Nanobody mutations at the surface of a Terasakiella polyketide cyclase

The surface that this nanobody covers on its target, a polyketide cyclase from Terasakiella, comprises several loops, neighbouring strands with aromatic side chains, and a helix bearing both charged and hydrophobic residues. All structures and binding outcomes described here are computed, and none has been measured.

Target sequence: MYVNSKSLTVNVSAEKLFNFLSTPENLPKWAINYCHSIQKDGDVYRIHGPMGESYFHIKADAQSGVIDMYGGSSKDTLHPFPSRVVTLPDGSAHLTMTCVMMEDLSEDDIKKLEQSFAEEFDMLRQQVTA

Starting nanobody sequence: QVQLQESGGGLVQAGGSLRLSCAASGTTSRIKAMGWYRQAPGKERELVAGINDVGSTSYADSVKSRFTISRDNAKNTVYLQMNSLKPEDTAVYYCAALINFMGGIEYWGQGTQVTVSS

Predicted complex (target, then binder):
Amino acid sequence: MYVNSKSLTVNVSAEKLFNFLSTPENLPKWAINYCHSIQKDGDVYRIHGPMGESYFHIKADAQSGVIDMYGGSSKDTLHPFPSRVVTLPDGSAHLTMTCVMMEDLSEDDIKKLEQSFAEEFDMLRQQVTA
Amino acid sequence: QVQLQESGGGLVQAGGSLRLSCAASGTTSRIKAMGWYRQAPGKERELVAGINDVGSTSYADSVKSRFTISRDNAKNTVYLQMNSLKPEDTAVYYCAALINFMGGIEYWGQGTQVTVSS
Repeated sequence: MYVNSKSLTVNVSAEKLFNFLSTPENLPKWAINYCHSIQKDGDVYRIHGPMGESYFHIKADAQSGVIDMYGGSSKDTLHPFPSRVVTLPDGSAHLTMTCVMMEDLSEDDIKKLEQSFAEEFDMLRQQVTA
Repeated sequence: QVQLQESGGGLVQAGGSLRLSCAASGTTSRIKAMGWYRQAPGKERELVAGINDVGSTSYADSVKSRFTISRDNAKNTVYLQMNSLKPEDTAVYYCAALINFMGGIEYWGQGTQVTVSS
């Protein structure tokens, strides 16, 4: 099992960061290693990514800053990707995301994953500060 | 560790066909999706076709009616049948495997050259 939490601090309001992240149509603008395009499909979203089609769903609560993302190959087997946005004392936004995978990851797998997170967080920063 | 080996590239006349193969080895039970990218000189690498662990496929608009991706689970192999080839299809074709649904754990083959002459 792999568990790791990543964080990002950006000099924007938590409201701005939360609204950007909790809007599914923004996914291809920042989650570039996961989503190339996204379309609404009833109560969930269909995404087209690196190796095909999958399903995506968000449960977000603006008051708590919680954004629970879900993804998977089937509407019935979605995997959670939990996150939260908070306001820091200086008024900036701080994001925490937790990645959980049941698989044993090799050292090389972890290196690839960490690099992918860094790329996507850089894109997220660019999008909300532009 | 996942290793990918492409084969089936080569030189073909416009209107012809090629079939690319990508055999996966190593910890293949962890693969969530496989597919093909291509990169022409001076251009960015682009997704051509993909197939996930439940058999759902995706295609680039430029190849949608001409190319078909399929897989043989028993051999851990994906195929790209390329019909009605055009000079614009000339590129290095890379096989890739995705280990996680949220992206980022990708393994790549060495690439195979496809050249379509007019």

Numbering runs sequentially along each chain and follows no antibody scheme. At the outset, framework and CDR residues surround the target's loop at P50 and M51, CDR2 meets target S73, and CDR3 extends across the strands to the helix carrying target D109 and K112.

1. Changing E to R at position 106, in CDR3, is predicted to leave binding about the same. A backbone hydrogen bond to target K112 gives way to a hydrogen bond with target N33, while binder Y37 and D53 lose theirs. Gains and losses may cancel, and the starting design is retained.

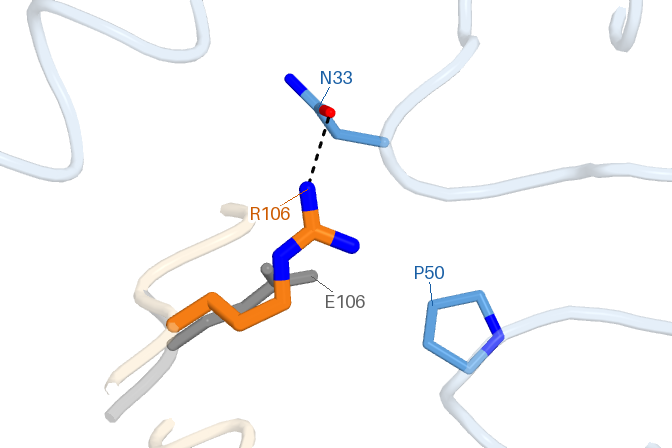
E to R at position 106 beside target N33 and P50, with the old side chain in gray, the new one in orange and target residues in blue. Here and below, any dashes link polar atoms that lie close in one sampled model; the description keeps to bonds found in a majority of the models.

2. The mutant with M to I at position 102, in CDR3, is predicted to bind worse. Both side chains lie against target Y34 and F81, so the contacts alone do not explain the result. Flexible methionine may fit these rings better than branched isoleucine, and it is kept.

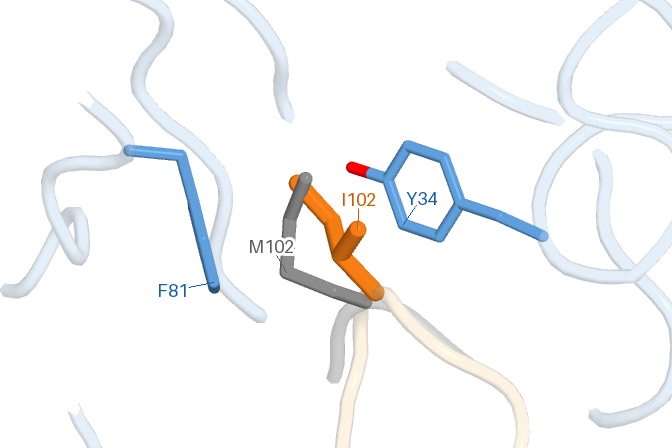
M to I at position 102, with target Y34 and F81.

3. In CDR2, I to T at position 51 is predicted to have little effect on binding and is not adopted. The main chain at this position loses its hydrogen bond to the backbone of target M51, while binder Y37 gains contact with target P50. That hydrogen bond appears dispensable.

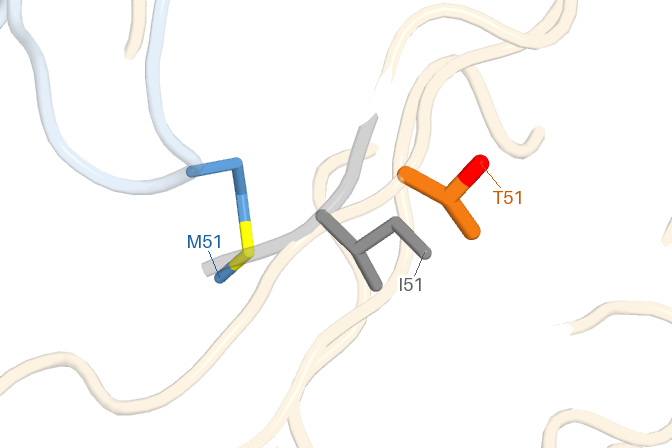
I to T at position 51, with target M51.

4. Mutating Y to L at position 107, in CDR3, is predicted to weaken binding greatly. Tyrosine hydrogen-bonds to target D109 and rests against K112, whereas leucine has neither hydroxyl nor ring. The mutant cannot be placed reliably on the target, so its contacts are unknown, but the result suggests that tyrosine anchors the loop to the helix.

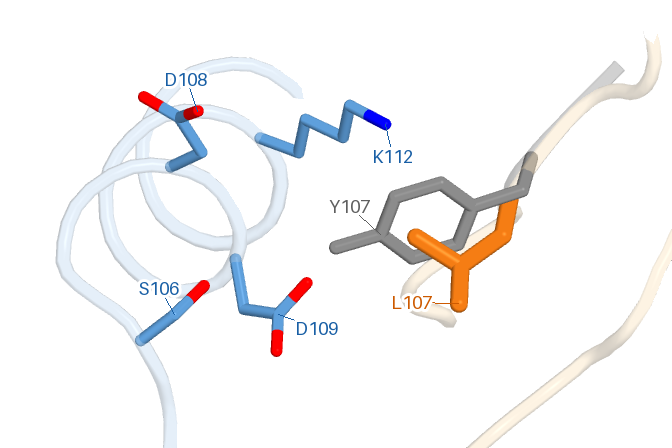
Y to L at position 107, with target S106, D108, D109 and K112.

5. The CDR3 mutation G to Y at position 104 is predicted to impair binding. Glycine only grazes the target, whereas tyrosine reaches target N33, L113, S116 and F117 and hydrogen-bonds to E120. Meanwhile, binder Y37 and A96 lose contacts with the target's P50–M51 loop. Accommodating the ring may disturb the wider fit, and glycine stays.

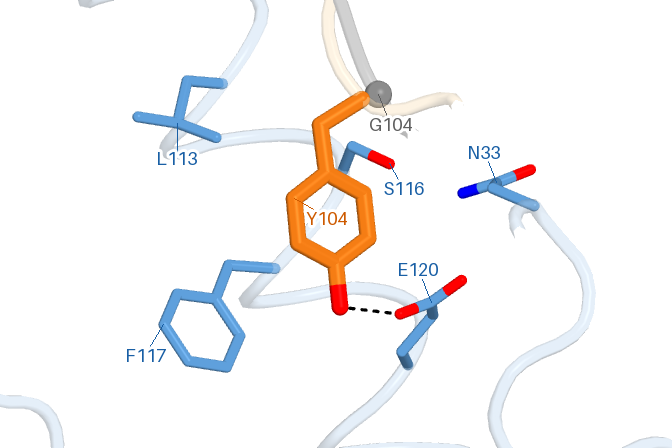
G to Y at position 104, with target N33, L113, S116, F117 and E120.

6. With R to F at position 30, in CDR1, predicted binding is essentially unchanged. A salt bridge to target D109 is exchanged for contact with target E103, which suggests that the charge pair is replaceable. The mutation is not carried forward.

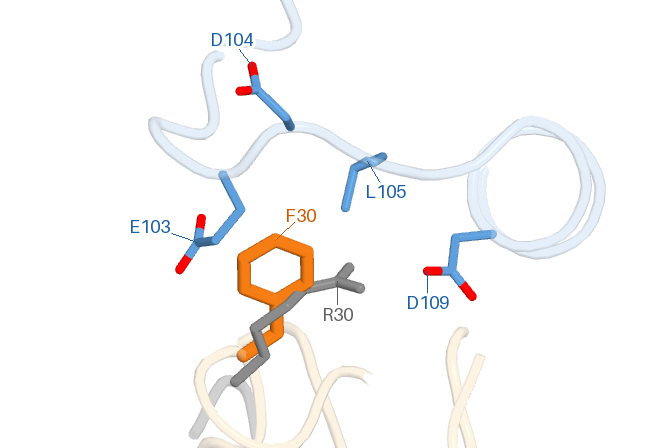
R to F at position 30, with target E103, D104, L105 and D109.

7. Changing G to R at position 104 is predicted to diminish binding. Unlike glycine, arginine lies against target N33 and P50, and its backbone hydrogen-bonds to target S116. Since tyrosine also adds contacts yet fares worse, this CDR3 position probably benefits from the small size or backbone freedom of glycine.

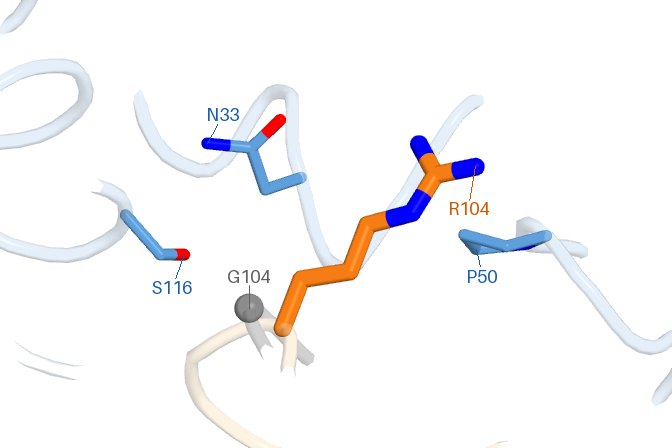
G to R at position 104, with target N33, P50 and S116.

8. The mutation S to N at position 58, in CDR2, is predicted to weaken binding. Either residue touches target G52, so the larger amide finds no new partner, and binder I105 loses contact with target L105. The contacts offer no clear cause, and serine is retained.

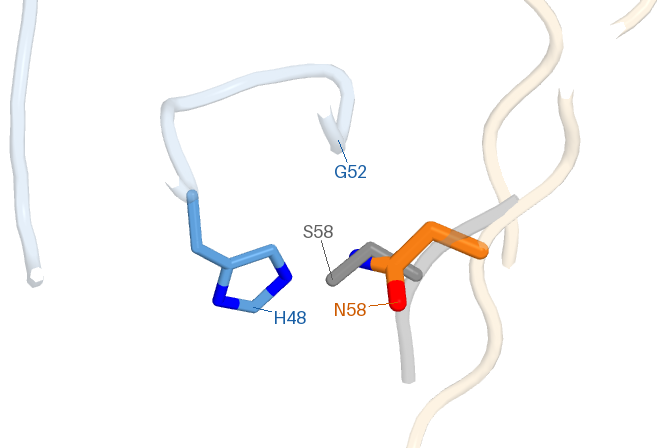
S to N at position 58, with target H48 and G52.

9. A mutant carrying L to Y at position 98, in CDR3, is predicted to bind about as well as the best design so far. Tyrosine keeps leucine's contact with target M51 and adds P50, but binder Y37 and A96 lose touch with that methionine. Packing seems merely redistributed, and leucine stays.

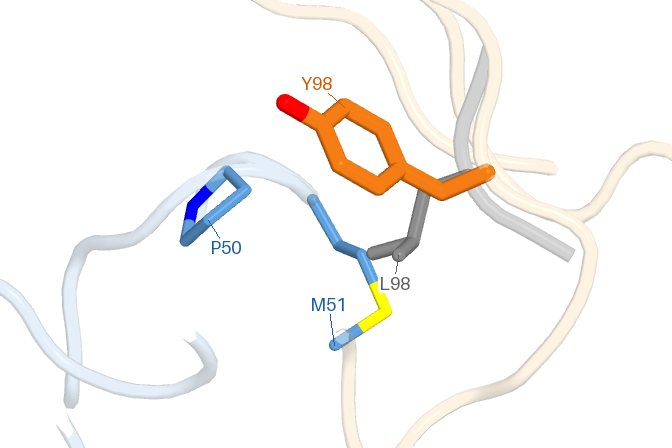
L to Y at position 98, with target P50 and M51.

10. In CDR1, G to V at position 35 is predicted to make little difference to binding. Glycine scarcely reaches target M51, while valine meets target P50. Binder Y37 and A96 again lose contact with target M51, perhaps offsetting the gain, and the starting sequence remains the best design so far.

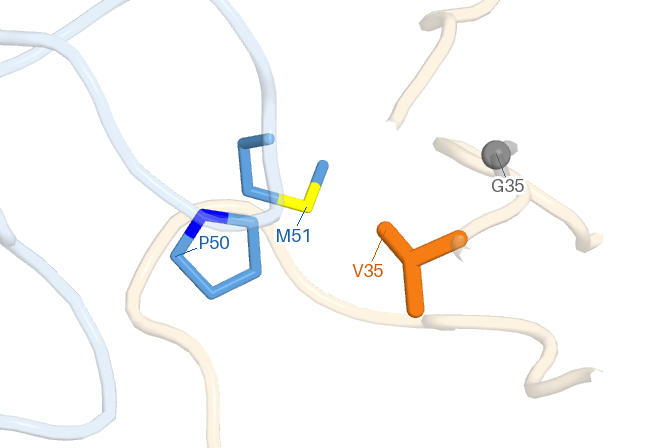
G to V at position 35, with target P50 and M51.

11. Changing E to F at position 106, in CDR3, is predicted to strengthen binding. Glutamate contributes a hydrogen bond to target K112 through its backbone, whereas phenylalanine lies against target P50 and M51. This nonpolar patch plausibly suits a ring better than either glutamate or arginine. Among other shifts, binder L47 meets target M51, and binder N52 moves its hydrogen bond from the backbone of target E53 to that of S73. The mutant becomes the best design so far.

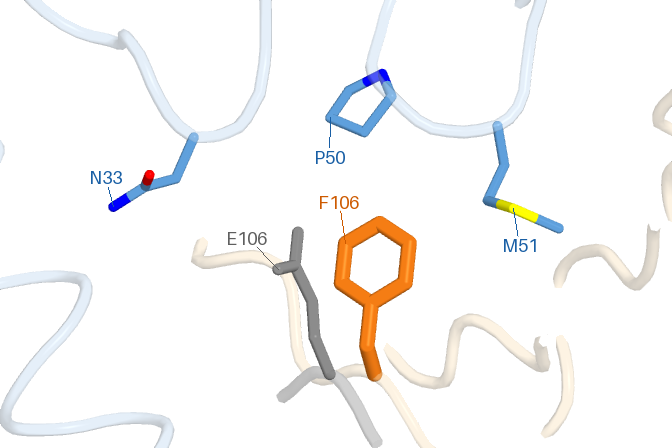
E to F at position 106, with target N33, P50 and M51.

12. On this background, N to G at position 52, in CDR2, is predicted to impair binding severely. Asparagine touches target S73 and hydrogen-bonds to its backbone, but glycine makes no lasting contact, and binder F101 also parts from target Y34. Removing the side chain may both release an attachment and loosen CDR2, and asparagine is kept.

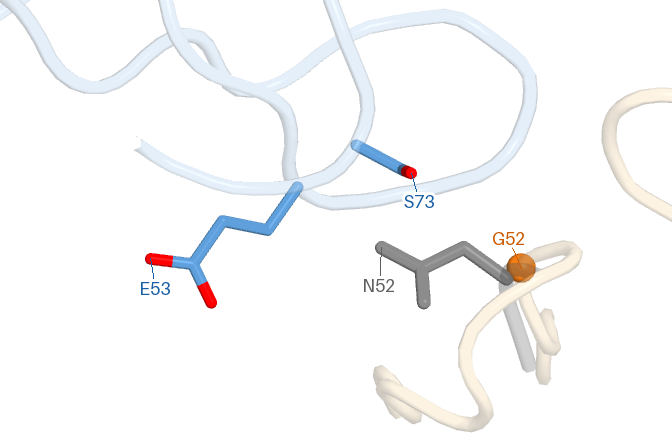
N to G at position 52, with target E53 and S73.

13. The CDR3 mutation F to I at position 101 is predicted to improve binding. Phenylalanine contacts target Y34, S54, G72 and S73, of which isoleucine keeps only G72. However, binder M102 now reaches target G71, and the backbone of binder F106 hydrogen-bonds to target K112. The smaller hydrophobic residue may let the rest of the loop settle, and it joins F106 in the best design so far.

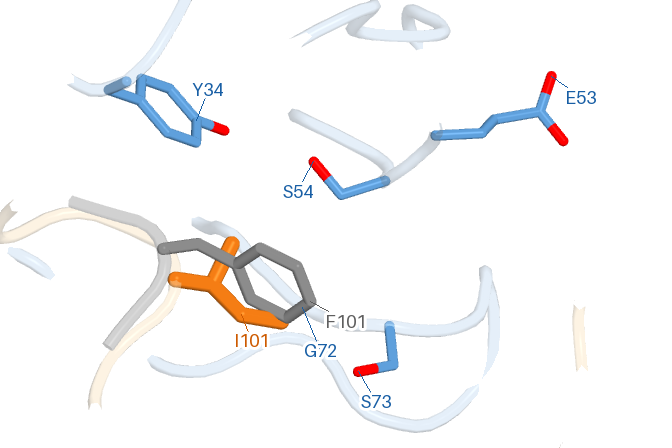
F to I at position 101, with target Y34, E53, S54, G72 and S73.

14. With V to G at position 54, in CDR2, the nanobody is predicted to bind much worse. Valine rests against target S73, whereas glycine has no stable partner, and a contact gained between binder I105 and target L105 does not compensate. Lost packing and added flexibility are both plausible causes.

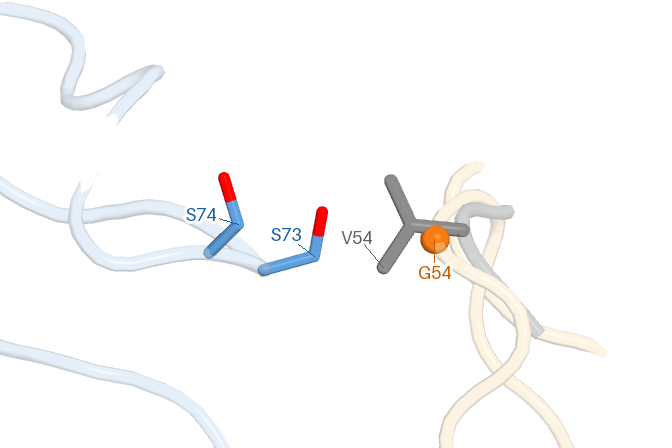
V to G at position 54, with target S73 and S74.

15. Mutating I to F at position 105, in CDR3, is predicted to diminish binding sharply. Isoleucine sits against target D109, K112 and L113, but phenylalanine misses the hydrophobic L113. Hydrogen bonds from binder S58 to target E53 and from binder F106 to target K112 also disappear. The ring is probably the wrong shape for this part of the helix, and isoleucine stays.

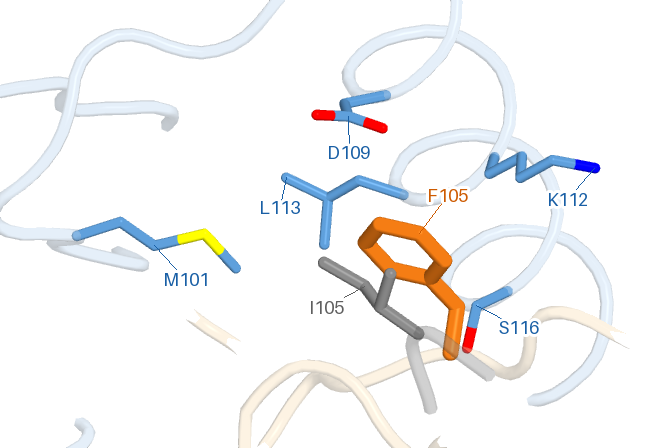
I to F at position 105, with target M101, D109, K112, L113 and S116.

16. Predicted binding holds steady after M to R at position 34, in CDR1. Both residues only brush target M51, which may explain why the added charge matters so little. The best design so far keeps its methionine.

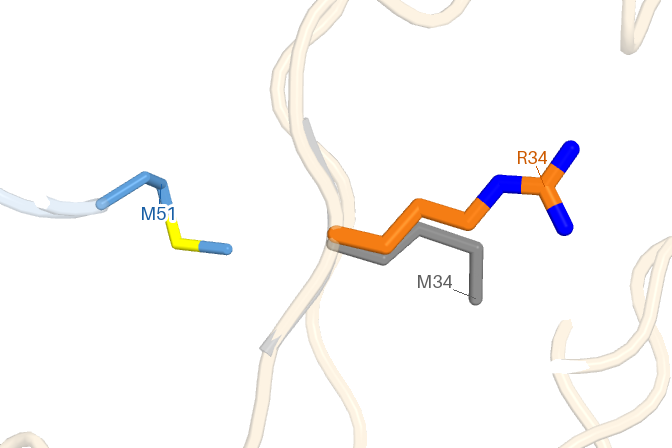
M to R at position 34, with target M51.

17. The CDR1 mutation R to Y at position 30 is predicted neither to strengthen nor to weaken binding appreciably, and is not adopted. Tyrosine preserves arginine's contact with target E103 and its hydrogen bond to the backbone of D104, but forfeits the salt bridge to D109. As with phenylalanine, the positive charge appears unnecessary.

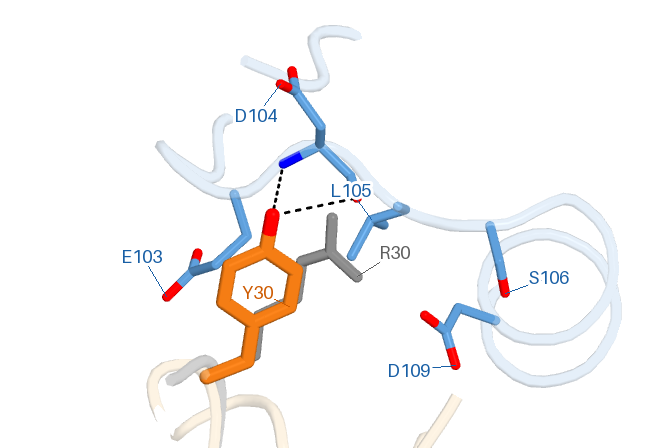
R to Y at position 30, with target E103, D104, L105, S106 and D109.

18. In CDR2, V to S at position 54 is predicted to weaken binding. Serine still touches target S73 and adds a hydrogen bond to its backbone. Together with the glycine mutant, this suggests that valine's branched, nonpolar bulk is worth more here than a polar interaction for which water can compete.

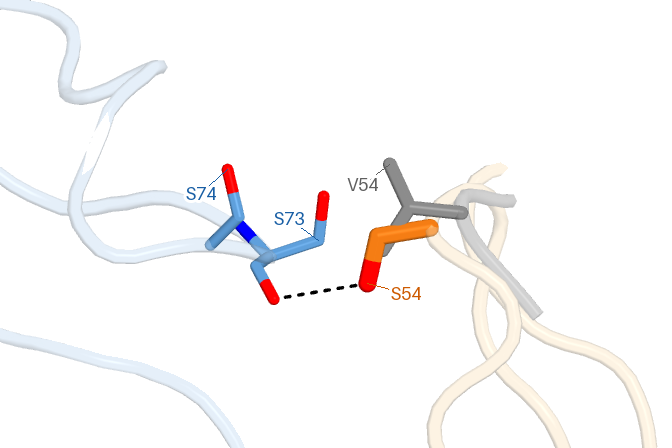
V to S at position 54, with target S73 and S74.

The best design overall combines E to F at position 106 with F to I at position 101. It is predicted to bind far better than the starting nanobody, and its interface is modelled with moderate confidence.

Final nanobody sequence: QVQLQESGGGLVQAGGSLRLSCAASGTTSRIKAMGWYRQAPGKERELVAGINDVGSTSYADSVKSRFTISRDNAKNTVYLQMNSLKPEDTAVYYCAALINIMGGIFYWGQGTQVTVSS

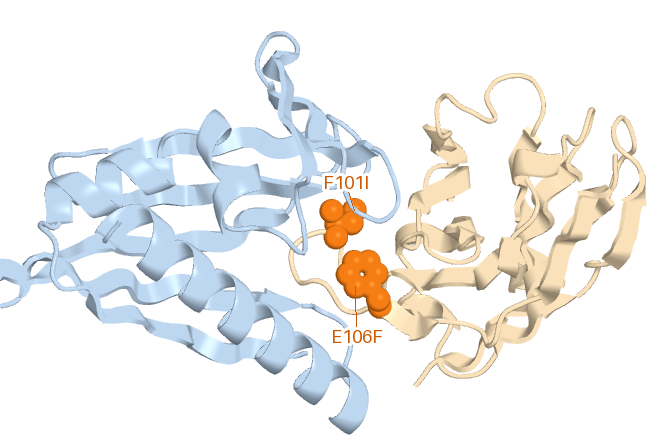
The final complex, with the target in pale blue, the binder in pale orange and the changed side chains, I101 and F106, as orange spheres.

Against this target, the predictions favor an interface carried by CDR3 and supported by CDR2. In CDR3, they favor phenylalanine at 106 against the target's nonpolar P50 and M51, isoleucine at 105 against the helix, and tyrosine at 107 to hydrogen-bond with target D108 and D109. The same loop does best with a compact hydrophobic residue at 101, flexible methionine at 102 among the target's aromatic rings, and glycine at 104. In CDR2, the preferred residues are valine at 54 beside target S73, serine at 58 and asparagine at 52, although that asparagine has no persistent target contact in the final model.

The substitutions tried at binder positions 30, 34, 35, 51 and 98 are tolerated without predicted benefit. The predictions argue most strongly against glycine at 52 or 54, phenylalanine at 105 and leucine at 107, and also against large side chains at 104, isoleucine at 102, serine at 54 and asparagine at 58. On this surface, the fit of a side chain appears to matter more than the contacts it adds.